Q: The target is an acyl carrier protein from Pseudoalteromonas: MKNKQIIKELILIQNPSVDLSNEADFSSSFAELGLDSIDVMTIVLKIKRELGIDINDEQLSKLGTVSELIEFLDNK

The starting nanobody, numbered sequentially along its chain, is: QVQLQESGGGLVQAGGSLRLSCAASGRTSSIVVVAWFRQTPGKEREFVAAITWSDGTTLYADSVKGRLTISRGNAKNTVSLQMNVLKPDDTAVYYCAADVRRGGISFSYWGQGTQVTVSS

The two are predicted to dock like this:
Amino acid sequence: MKNKQIIKELILIQNPSVDLSNEADFSSSFAELGLDSIDVMTIVLKIKRELGIDINDEQLSKLGTVSELIEFLDNK
Amino acid sequence: QVQLQESGGGLVQAGGSLRLSCAASGRTSSIVVVAWFRQTPGKEREFVAAITWSDGTTLYADSVKGRLTISRGNAKNTVSLQMNVLKPDDTAVYYCAADVRRGGISFSYWGQGTQVTVSS
């Protein structure tokens, strides 16, 4: 996955205690990883800055897991 | 469970200022974050700013940084968006949105919107 490493880094910046060491961890929701809505919006803004990809609120509501976010970004 | 109502929109000349307000009612103790979004016709709704209900931590979109300020309002259960040095590109319907205690990645409650129009 092209964007897996950058998304992992962005998540760990927002919550350094998050465990993403296993592939199964990428099937977790953002809330299960301890990220609140400000954390998630911060990540979305950084994605726009670093990758040039906009994620609106409706699209974000349909991306339930970290792996779904990565797949969304990889298909852009 | 939470109702939000925006006010303060209107027509203003470029370079001018407006102050938007978002009043929350209902189960307001459940609110964790209040945010402002905006949308122009034919475009996707975009994030503007957010503030945590408890400690006042703020987040801003790059396009508004330094010009817009989100804060807790003077009235109980309100959030304000002070908008300075307005540009025609700031013309949009501005929506207040709230995220509640159970967390998540999306805002569950939305106001009806208030129009801001910036003329050149």
């Amino acid at each position: 996955m092209k964007n897996k490493q950058i998304i992992k880094e962005l998540i760990l910046i927002q919550n350094p205690s998050v465990d993403l060491s296993n592939e199964a961890d990428f099937s977790s929701s953002f809330a299960e990883l301890g990220l609140d809505s400000i954390d998630v919006m911060t990540i979305v803004l950084k994605i726009k800055r670093e990758l040039g990809i906009d994620i609106n609120d409706e699209q974000l509501s349909k991306l339930g897991t970290v792996s779904e976010l990565i797949e969304f970004l990889d298909n852009k | 469970q939470v109702q939000l109502q925006e006010s303060g929109g209107g027509l203003v000349q470029a370079g001018g200022s407006l102050r938007l307000s978002c009043a929350a009612s209902g189960r307001t103790s459940s609110i964790v974050v209040v945010a402002w979004f905006r949308q122009t016709p034919g475009k996707e709704r975009e994030f503007v700013a957010a503030i945590t209900w408890s400690d006042g931590t703020t987040l801003y979109a790059d396009s508004v940084k330094g010009r817009l300020t989100i804060s807790r309002g003077n009235a109980k259960n309100t959030v304000s968006l002070q908008m300075n040095v307005l540009k025609p590109d700031d013309t949009a319907v501005y929506y207040c949105a709230a995220d509640v205690r159970r967390g998540g990645i999306s805002f569950s409650y939305w106001g009806q919107g208030t129009q801001v129009t910036v003329s050149s």

A: Every structure here, and every gain or loss in binding, is a computational estimate rather than a measurement.

Q: T52S in CDR2: good idea or bad idea for binding?

A: Good idea; predicted affinity rises. The binder's T52 rests against target I38, while serine, one methyl group smaller, only grazes it. Less contact doesn't obviously explain a gain, though the branched side chain may be an awkward fit. This mutant becomes the parent.

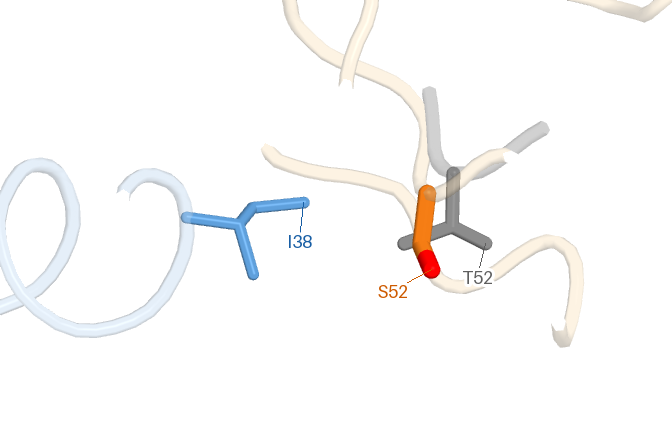
T52S beside target I38, with the old side chain gray, the new one orange and target residues blue. Only one of the repeated predictions is pictured each time, with dashes for its possible hydrogen bonds; the text goes by what most predictions agree on, which may be fewer bonds.

Q: Rate S52I: helps, hurts, or neutral?

A: It hurts badly in the prediction. Serine's light touch on target I38 gives way to a mutant with no reliable docking arrangement. Isoleucine branches close to the backbone, as threonine does, and may crowd this spot. S52 stays.

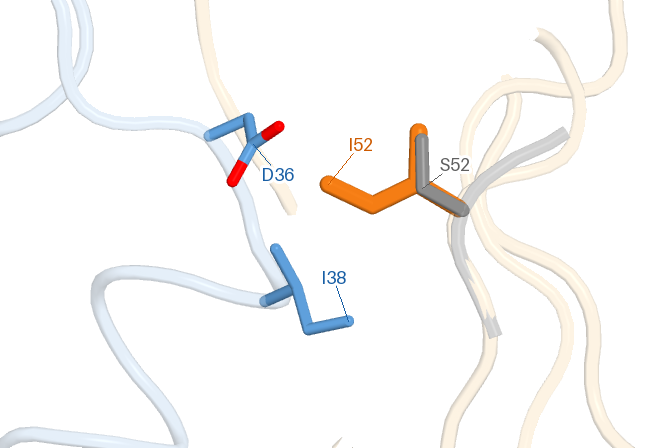
S52I laid onto the parent's pose, near target D36 and I38.

Q: Give me a call on I51P with I105T: keep, cut, or indifferent?

A: Cut; modelled binding worsens sharply. CDR2 position 51 skims target I38 either way. In CDR3, threonine retains isoleucine's contacts with target F30, V40 and L60 and adds a hydrogen bond to the L63 backbone. However, binder D99 loses its packing on target S37, and binder F107 leaves target M41. Proline may distort the strand leading into CDR2, but the swaps aren't tested separately.

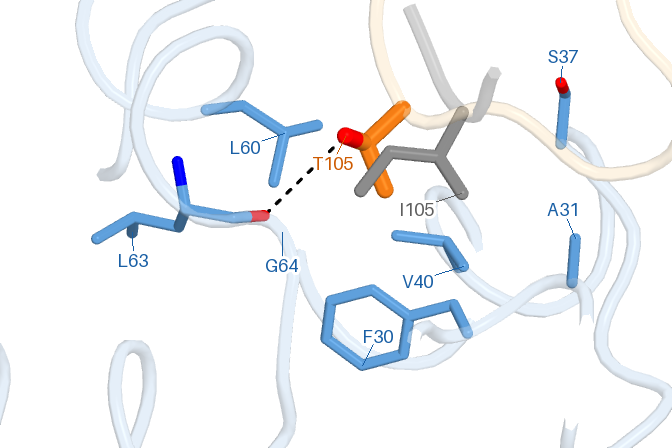
I105T among target F30, V40, L60 and L63.

Q: Is L59Y plus S106V a good idea or a bad one?

A: A bad one; predicted binding drops steeply. In the parent, CDR2's L59 lies across target I38, M41, T42 and L45, and CDR3's S106 meets target S61. The mutant finds no convincing pose. Tyrosine may be too large for that mostly hydrophobic helix face, although valine could share the blame. Both are dropped.

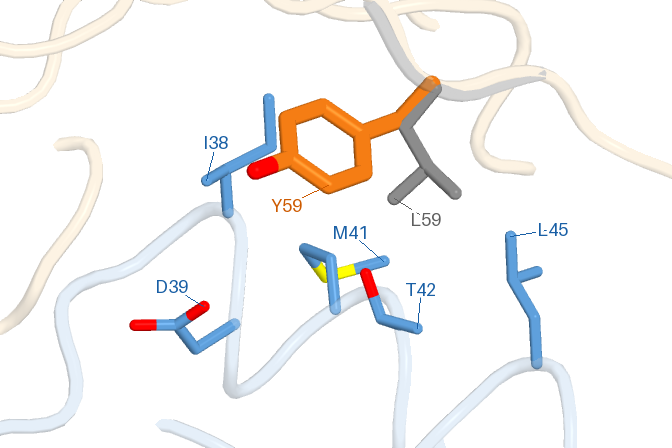
L59Y laid onto the parent's pose, by target I38, M41, T42 and L45.

Q: How does D99S in CDR3 rate?

A: It helps computed binding. Aspartate hydrogen-bonds to target S37, whereas serine makes no lasting contact. The binder shifts: its G104 backbone now bonds to S37, its R101 bonds to the target's S61 backbone, and its A50 meets target M41, while its I105 leaves target F30 and V40. Removing a negative charge near target D36 may contribute. This is the new parent.

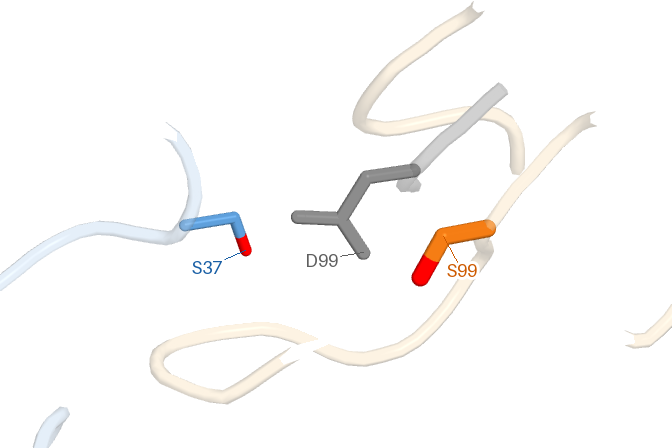
D99S next to target S37.

Q: What's the call on G103Y, also in CDR3?

A: Cut; predicted binding is much weaker. Glycine's backbone bonds to target S37, while tyrosine lies against target A31, G34 and D36. Binder G104 gains a backbone bond to target L35 and binder I105 regains target V40, but the binder's A50 and R101 lose their recent contacts. The loop may depend on glycine's small size or flexibility.

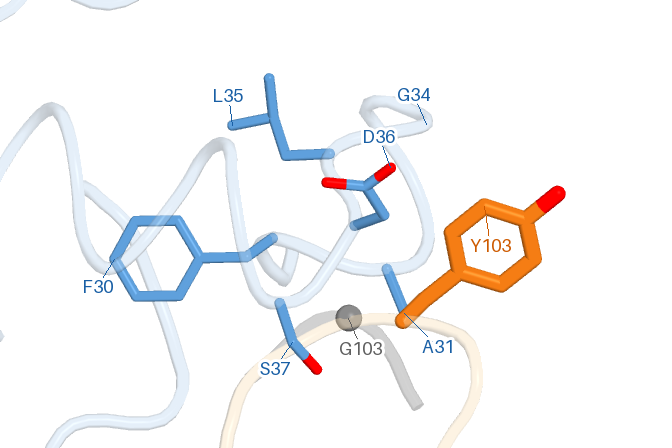
G103Y by target A31, G34, D36 and S37.

Q: R102I together with F107L: good or bad for binding?

A: Bad; the prediction falls a long way. Of these CDR3 residues, R102 only brushes target A31 and S37, and F107 presses on target M41. No dependable pose emerges for the mutant. Losing a positive charge facing an acidic protein could matter, as could losing the ring against methionine. The parent stands.

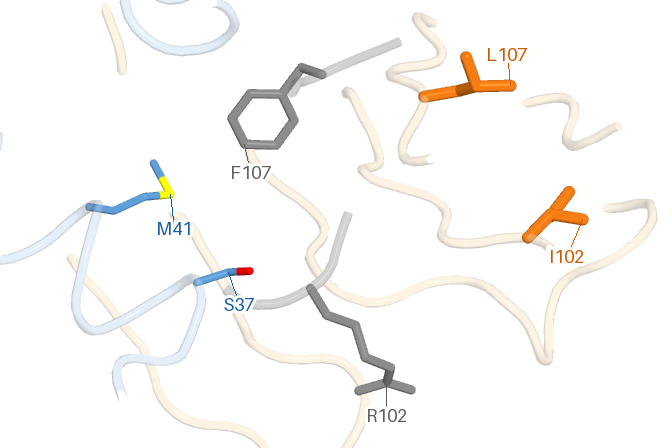
F107L and R102I laid onto the parent's pose, near target S37 and M41.

Q: Does S52Y help, hurt, or do nothing?

A: It hurts modelled binding severely. Tyrosine goes well beyond serine's glancing contact, packing on target D36 and I38 and hydrogen-bonding to D36. The binder shifts, bringing its A50 and L59 onto I38 and its S99 to target S37, but giving up the contacts its A50, R101 and G104 gained with D99S. The contacts alone don't explain so large a loss, and serine stays.

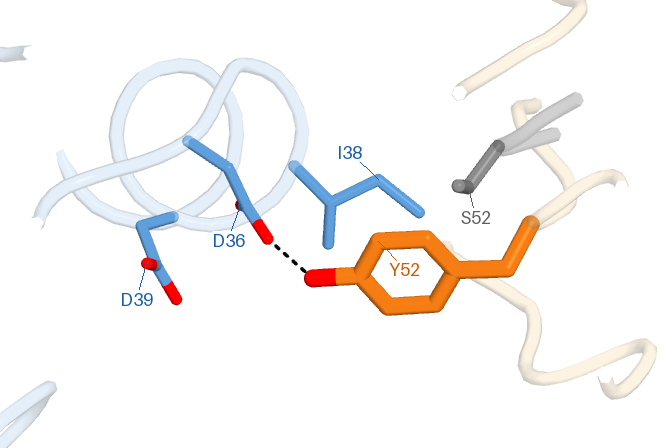
S52Y with target D36, I38 and D39.

Q: Keep or cut R102T with F107Y?

A: Cut; computed binding is far worse. Position 102 loses its faint touch on target A31 and S37. Tyrosine at 107 only skims target S37 and M41, where phenylalanine sat firmly on M41. The pose moves, and the binder again loses its A50, R101 and G104 contacts. Both mutants that replace R102 and F107 fare poorly, without showing which residue matters.

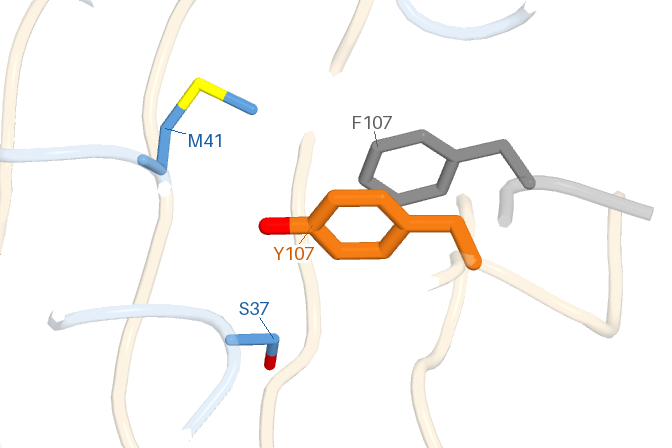
F107Y near target S37 and M41.

Q: I51V and S106Y: good idea or bad?

A: Bad idea; predicted binding drops. Valine loses isoleucine's marginal contact with target I38, and tyrosine meets target S61 just as serine does. Binder A50 leaves target M41, and binder R101 loses its bond to the S61 backbone. The ring seems to add bulk without finding a new partner. Neither swap is kept.

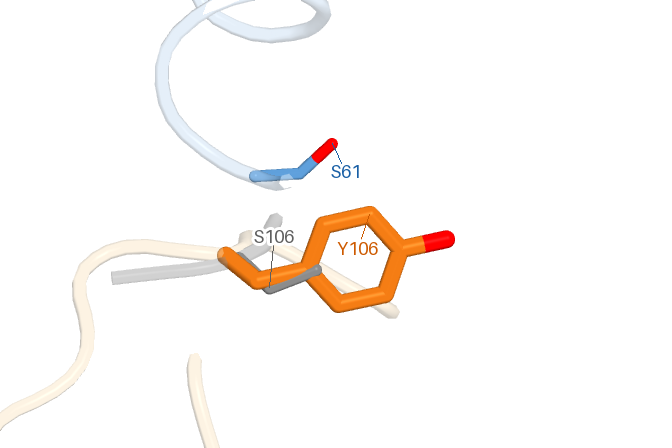
S106Y against target S61.

Q: Rate S52H combined with I105T.

A: It helps, by the prediction. Histidine improves on serine's light touch, packing on target I38 and hydrogen-bonding to target D36. Position 105 moves from target M41 and L60 to F30, A31, D36 and V40, a mixed patch that plausibly suits threonine's methyl and hydroxyl.

In the shifted pose, binder A50 trades target M41 for I38, binder S99 and F107 reach target S37, and binder R101 and G104 lose their hydrogen bonds. Tyrosine also bonded to D36, and I105T appeared in a poor mutant, so neither feature guarantees a gain. The pair enters the parent together.

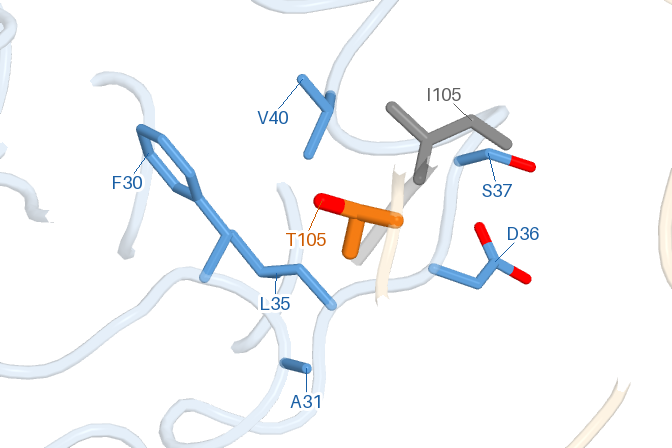
I105T, with the old binder laid onto the new pose, by target F30, A31, D36 and V40.

Q: Your call on S99N with T105I?

A: Cut; expected binding worsens. Asparagine preserves serine's hydrogen bond to target S37 and adds packing there. Isoleucine keeps target F30 and V40 but exchanges A31 and D36 for S37 and L60. Binder F107 loses target M41, so two larger side chains may be crowding CDR3.

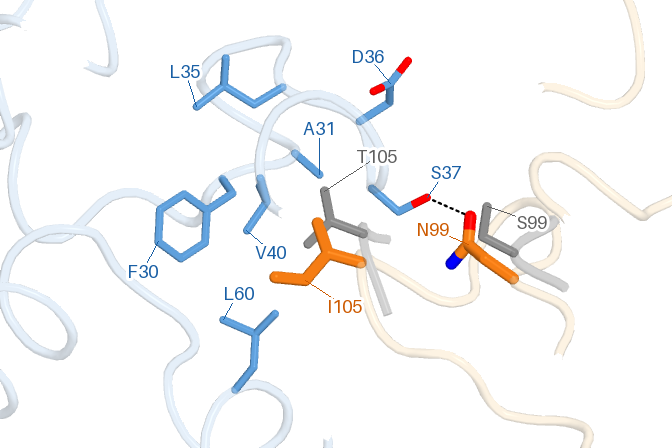
T105I and S99N near target F30, S37, V40 and L60.

Q: Is V32T with T105V good or bad for binding?

A: Bad; modelled affinity falls. In CDR1, position 32 loses its slight contact with target D36. Valine at 105 keeps target F30, D36 and V40 but trades A31 for S37, and binder S106 settles on target S61. Valine is nearly threonine's shape, which hints that the hydroxyl is useful, though V32T clouds the comparison. The parent is unchanged.

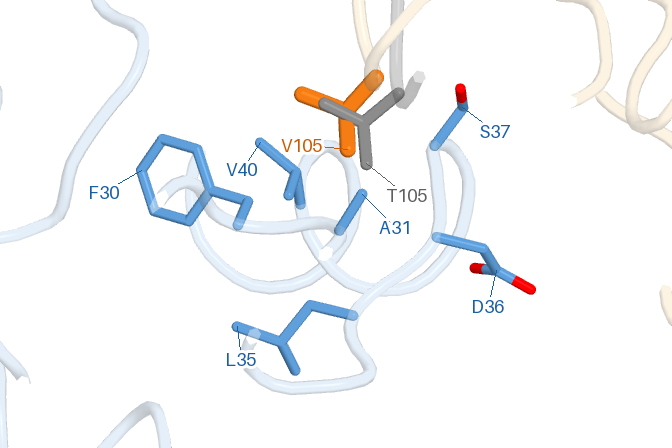
T105V by target F30, A31, D36, S37 and V40.

Q: T57L plus S106R: helps, hurts, or neutral?

A: Hurts, and heavily, in the model. The parent's T57 in CDR2 just reaches target I38, and its S106 just reaches target S61. With both enlarged, the mutant has no trustworthy pose. These light contacts may have little spare room, but the cause is unresolved. Both are discarded.

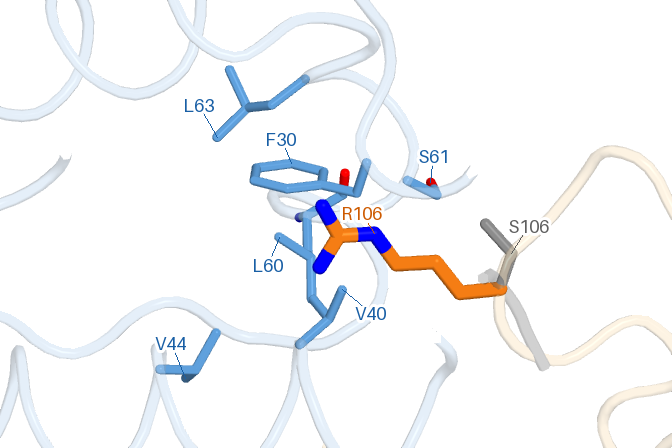
S106R laid onto the parent's pose, near target V40, V44, L60 and S61.

Q: Would you keep A50L with H52D?

A: No, cut; predicted binding worsens greatly. Both original CDR2 residues rest on target I38, and H52 also bonds to target D36. The mutant cannot be placed with confidence. Aspartate would put like charges together at D36, and leucine may overfill alanine's space; either could be responsible.

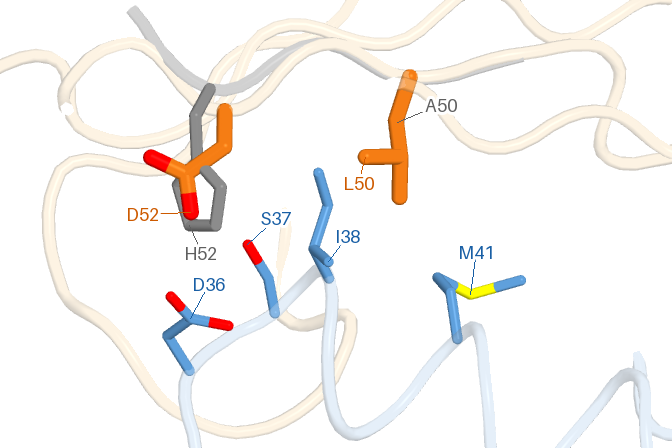
H52D and A50L laid onto the parent's pose, by target D36, I38 and M41.

Q: H52G and F107S: good idea or bad?

A: Bad idea; computed binding declines. Glycine gives up histidine's hold on target D36 and I38, and serine gives up phenylalanine's packing on target S37 and M41. The binder docks differently, with G52 faintly touching target L45. Removing both rings probably leaves too little to hold the parent's pose, so both stay.

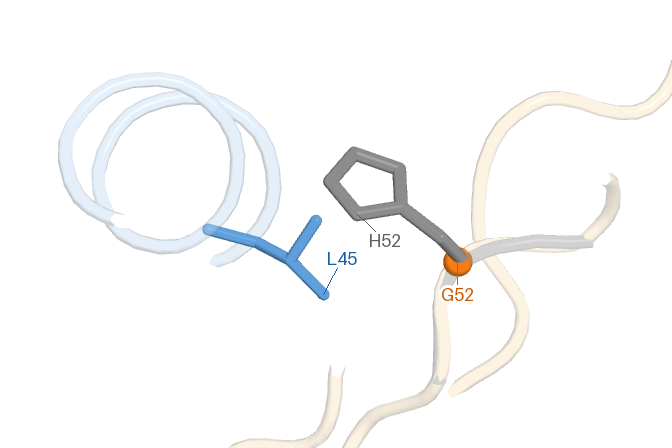
H52G, with the old binder laid onto the new pose, near target L45.

Q: Rate G103P.

A: It hurts predicted binding. In this pose, neither glycine nor proline makes a sustained contact with the target, so contacts offer no explanation. Proline restricts the backbone, and together with the tyrosine result this suggests that CDR3 needs glycine's freedom here. G103 remains.

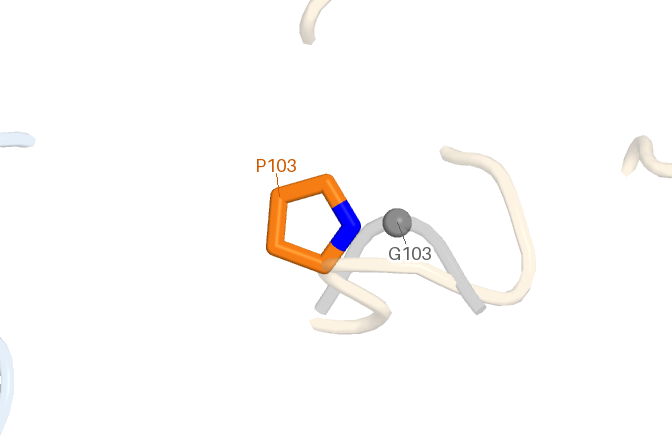
G103P, with no target residue close enough to be drawn.

Q: Give me a call on V33A with S106N.

A: Keep; modelled binding improves. In CDR1, alanine still packs on target I38, with less bulk than valine. In CDR3, asparagine turns serine's slight touch on target S61 into firmer contact. A modest polar side chain may suit that polar partner, but either swap could supply the gain. This mutant becomes the parent.

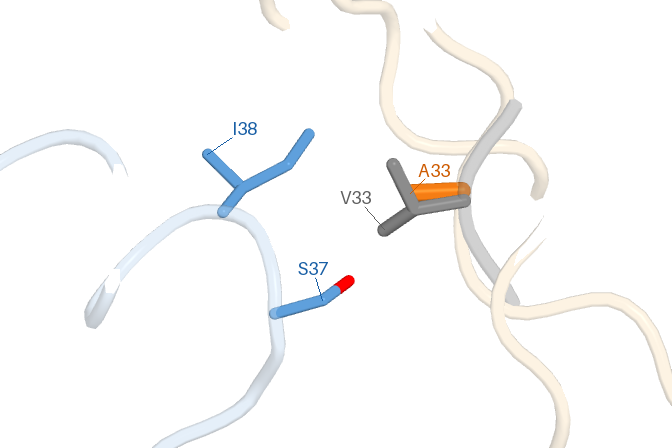
V33A beside target S37 and I38.

Q: H52N with T105I: good or bad for binding?

A: Bad; predicted affinity drops. Asparagine only grazes target D36 and I38, losing histidine's hydrogen bond, and binder A50 comes off I38. Isoleucine at 105 adds target S37 and L60 but loses A31. The loosened CDR2 is a plausible cause, though the swaps can't be separated. The parent stays.

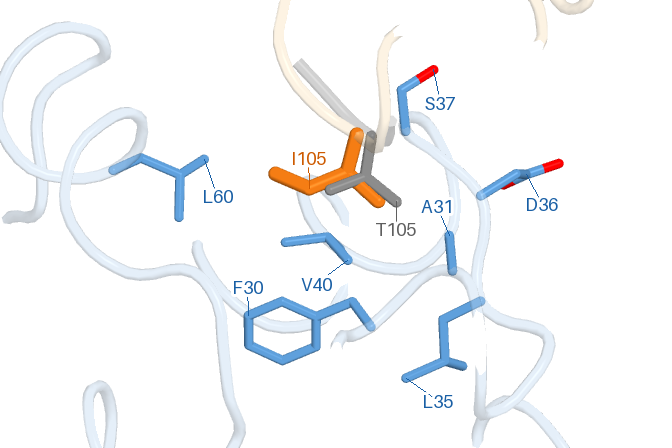
T105I among target F30, D36, S37, V40 and L60.

Q: Which design comes out best overall?

A: The one carrying V33A, T52H, D99S, I105T and S106N. It has a confidently modelled interface and is predicted to bind far better than the start: QVQLQESGGGLVQAGGSLRLSCAASGRTSSIVAVAWFRQTPGKEREFVAAIHWSDGTTLYADSVKGRLTISRGNAKNTVSLQMNVLKPDDTAVYYCAASVRRGGTNFSYWGQGTQVTVSS

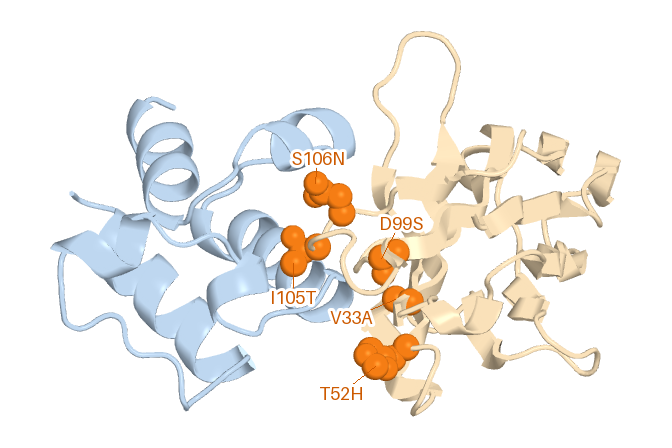
The final complex, with the target pale blue, the binder pale orange and side chains that differ from the start as orange spheres.

Q: What does this target want from a binder?

A: The predictions favor hydrophobic cover for the target's helix face at I38, M41, T42 and L45. The binder's small A33 and A50 sit on I38, while its L59 and framework F37 and F47 cover the rest. Binder H52 adds a compact ring that both touches I38 and bonds to target D36.

In CDR3, they favor modest, uncharged polar side chains at three places: S99 bonding to target S37, T105 on the target's F30, A31, D36 and V40, and N106 against target S61. They also favor keeping G103 and the R102 and F107 pair. Several of these preferences rest on paired swaps.

The framework contacts are untested by swaps. Binder R45 and D62 form salt bridges with target D57 and R49 respectively, binder E44 bonds to target N56, and binder W110 rests on D57. Binder K65 sits near target R49, a possible repulsion.

The predictions argue against isoleucine or tyrosine at binder position 52 and against replacing G103. More tentatively, they disfavor acidic side chains near target D36, proline at binder position 51, and extra bulk at 50 or 59 or very large side chains at 106. Added contacts alone are no assurance of better predicted binding.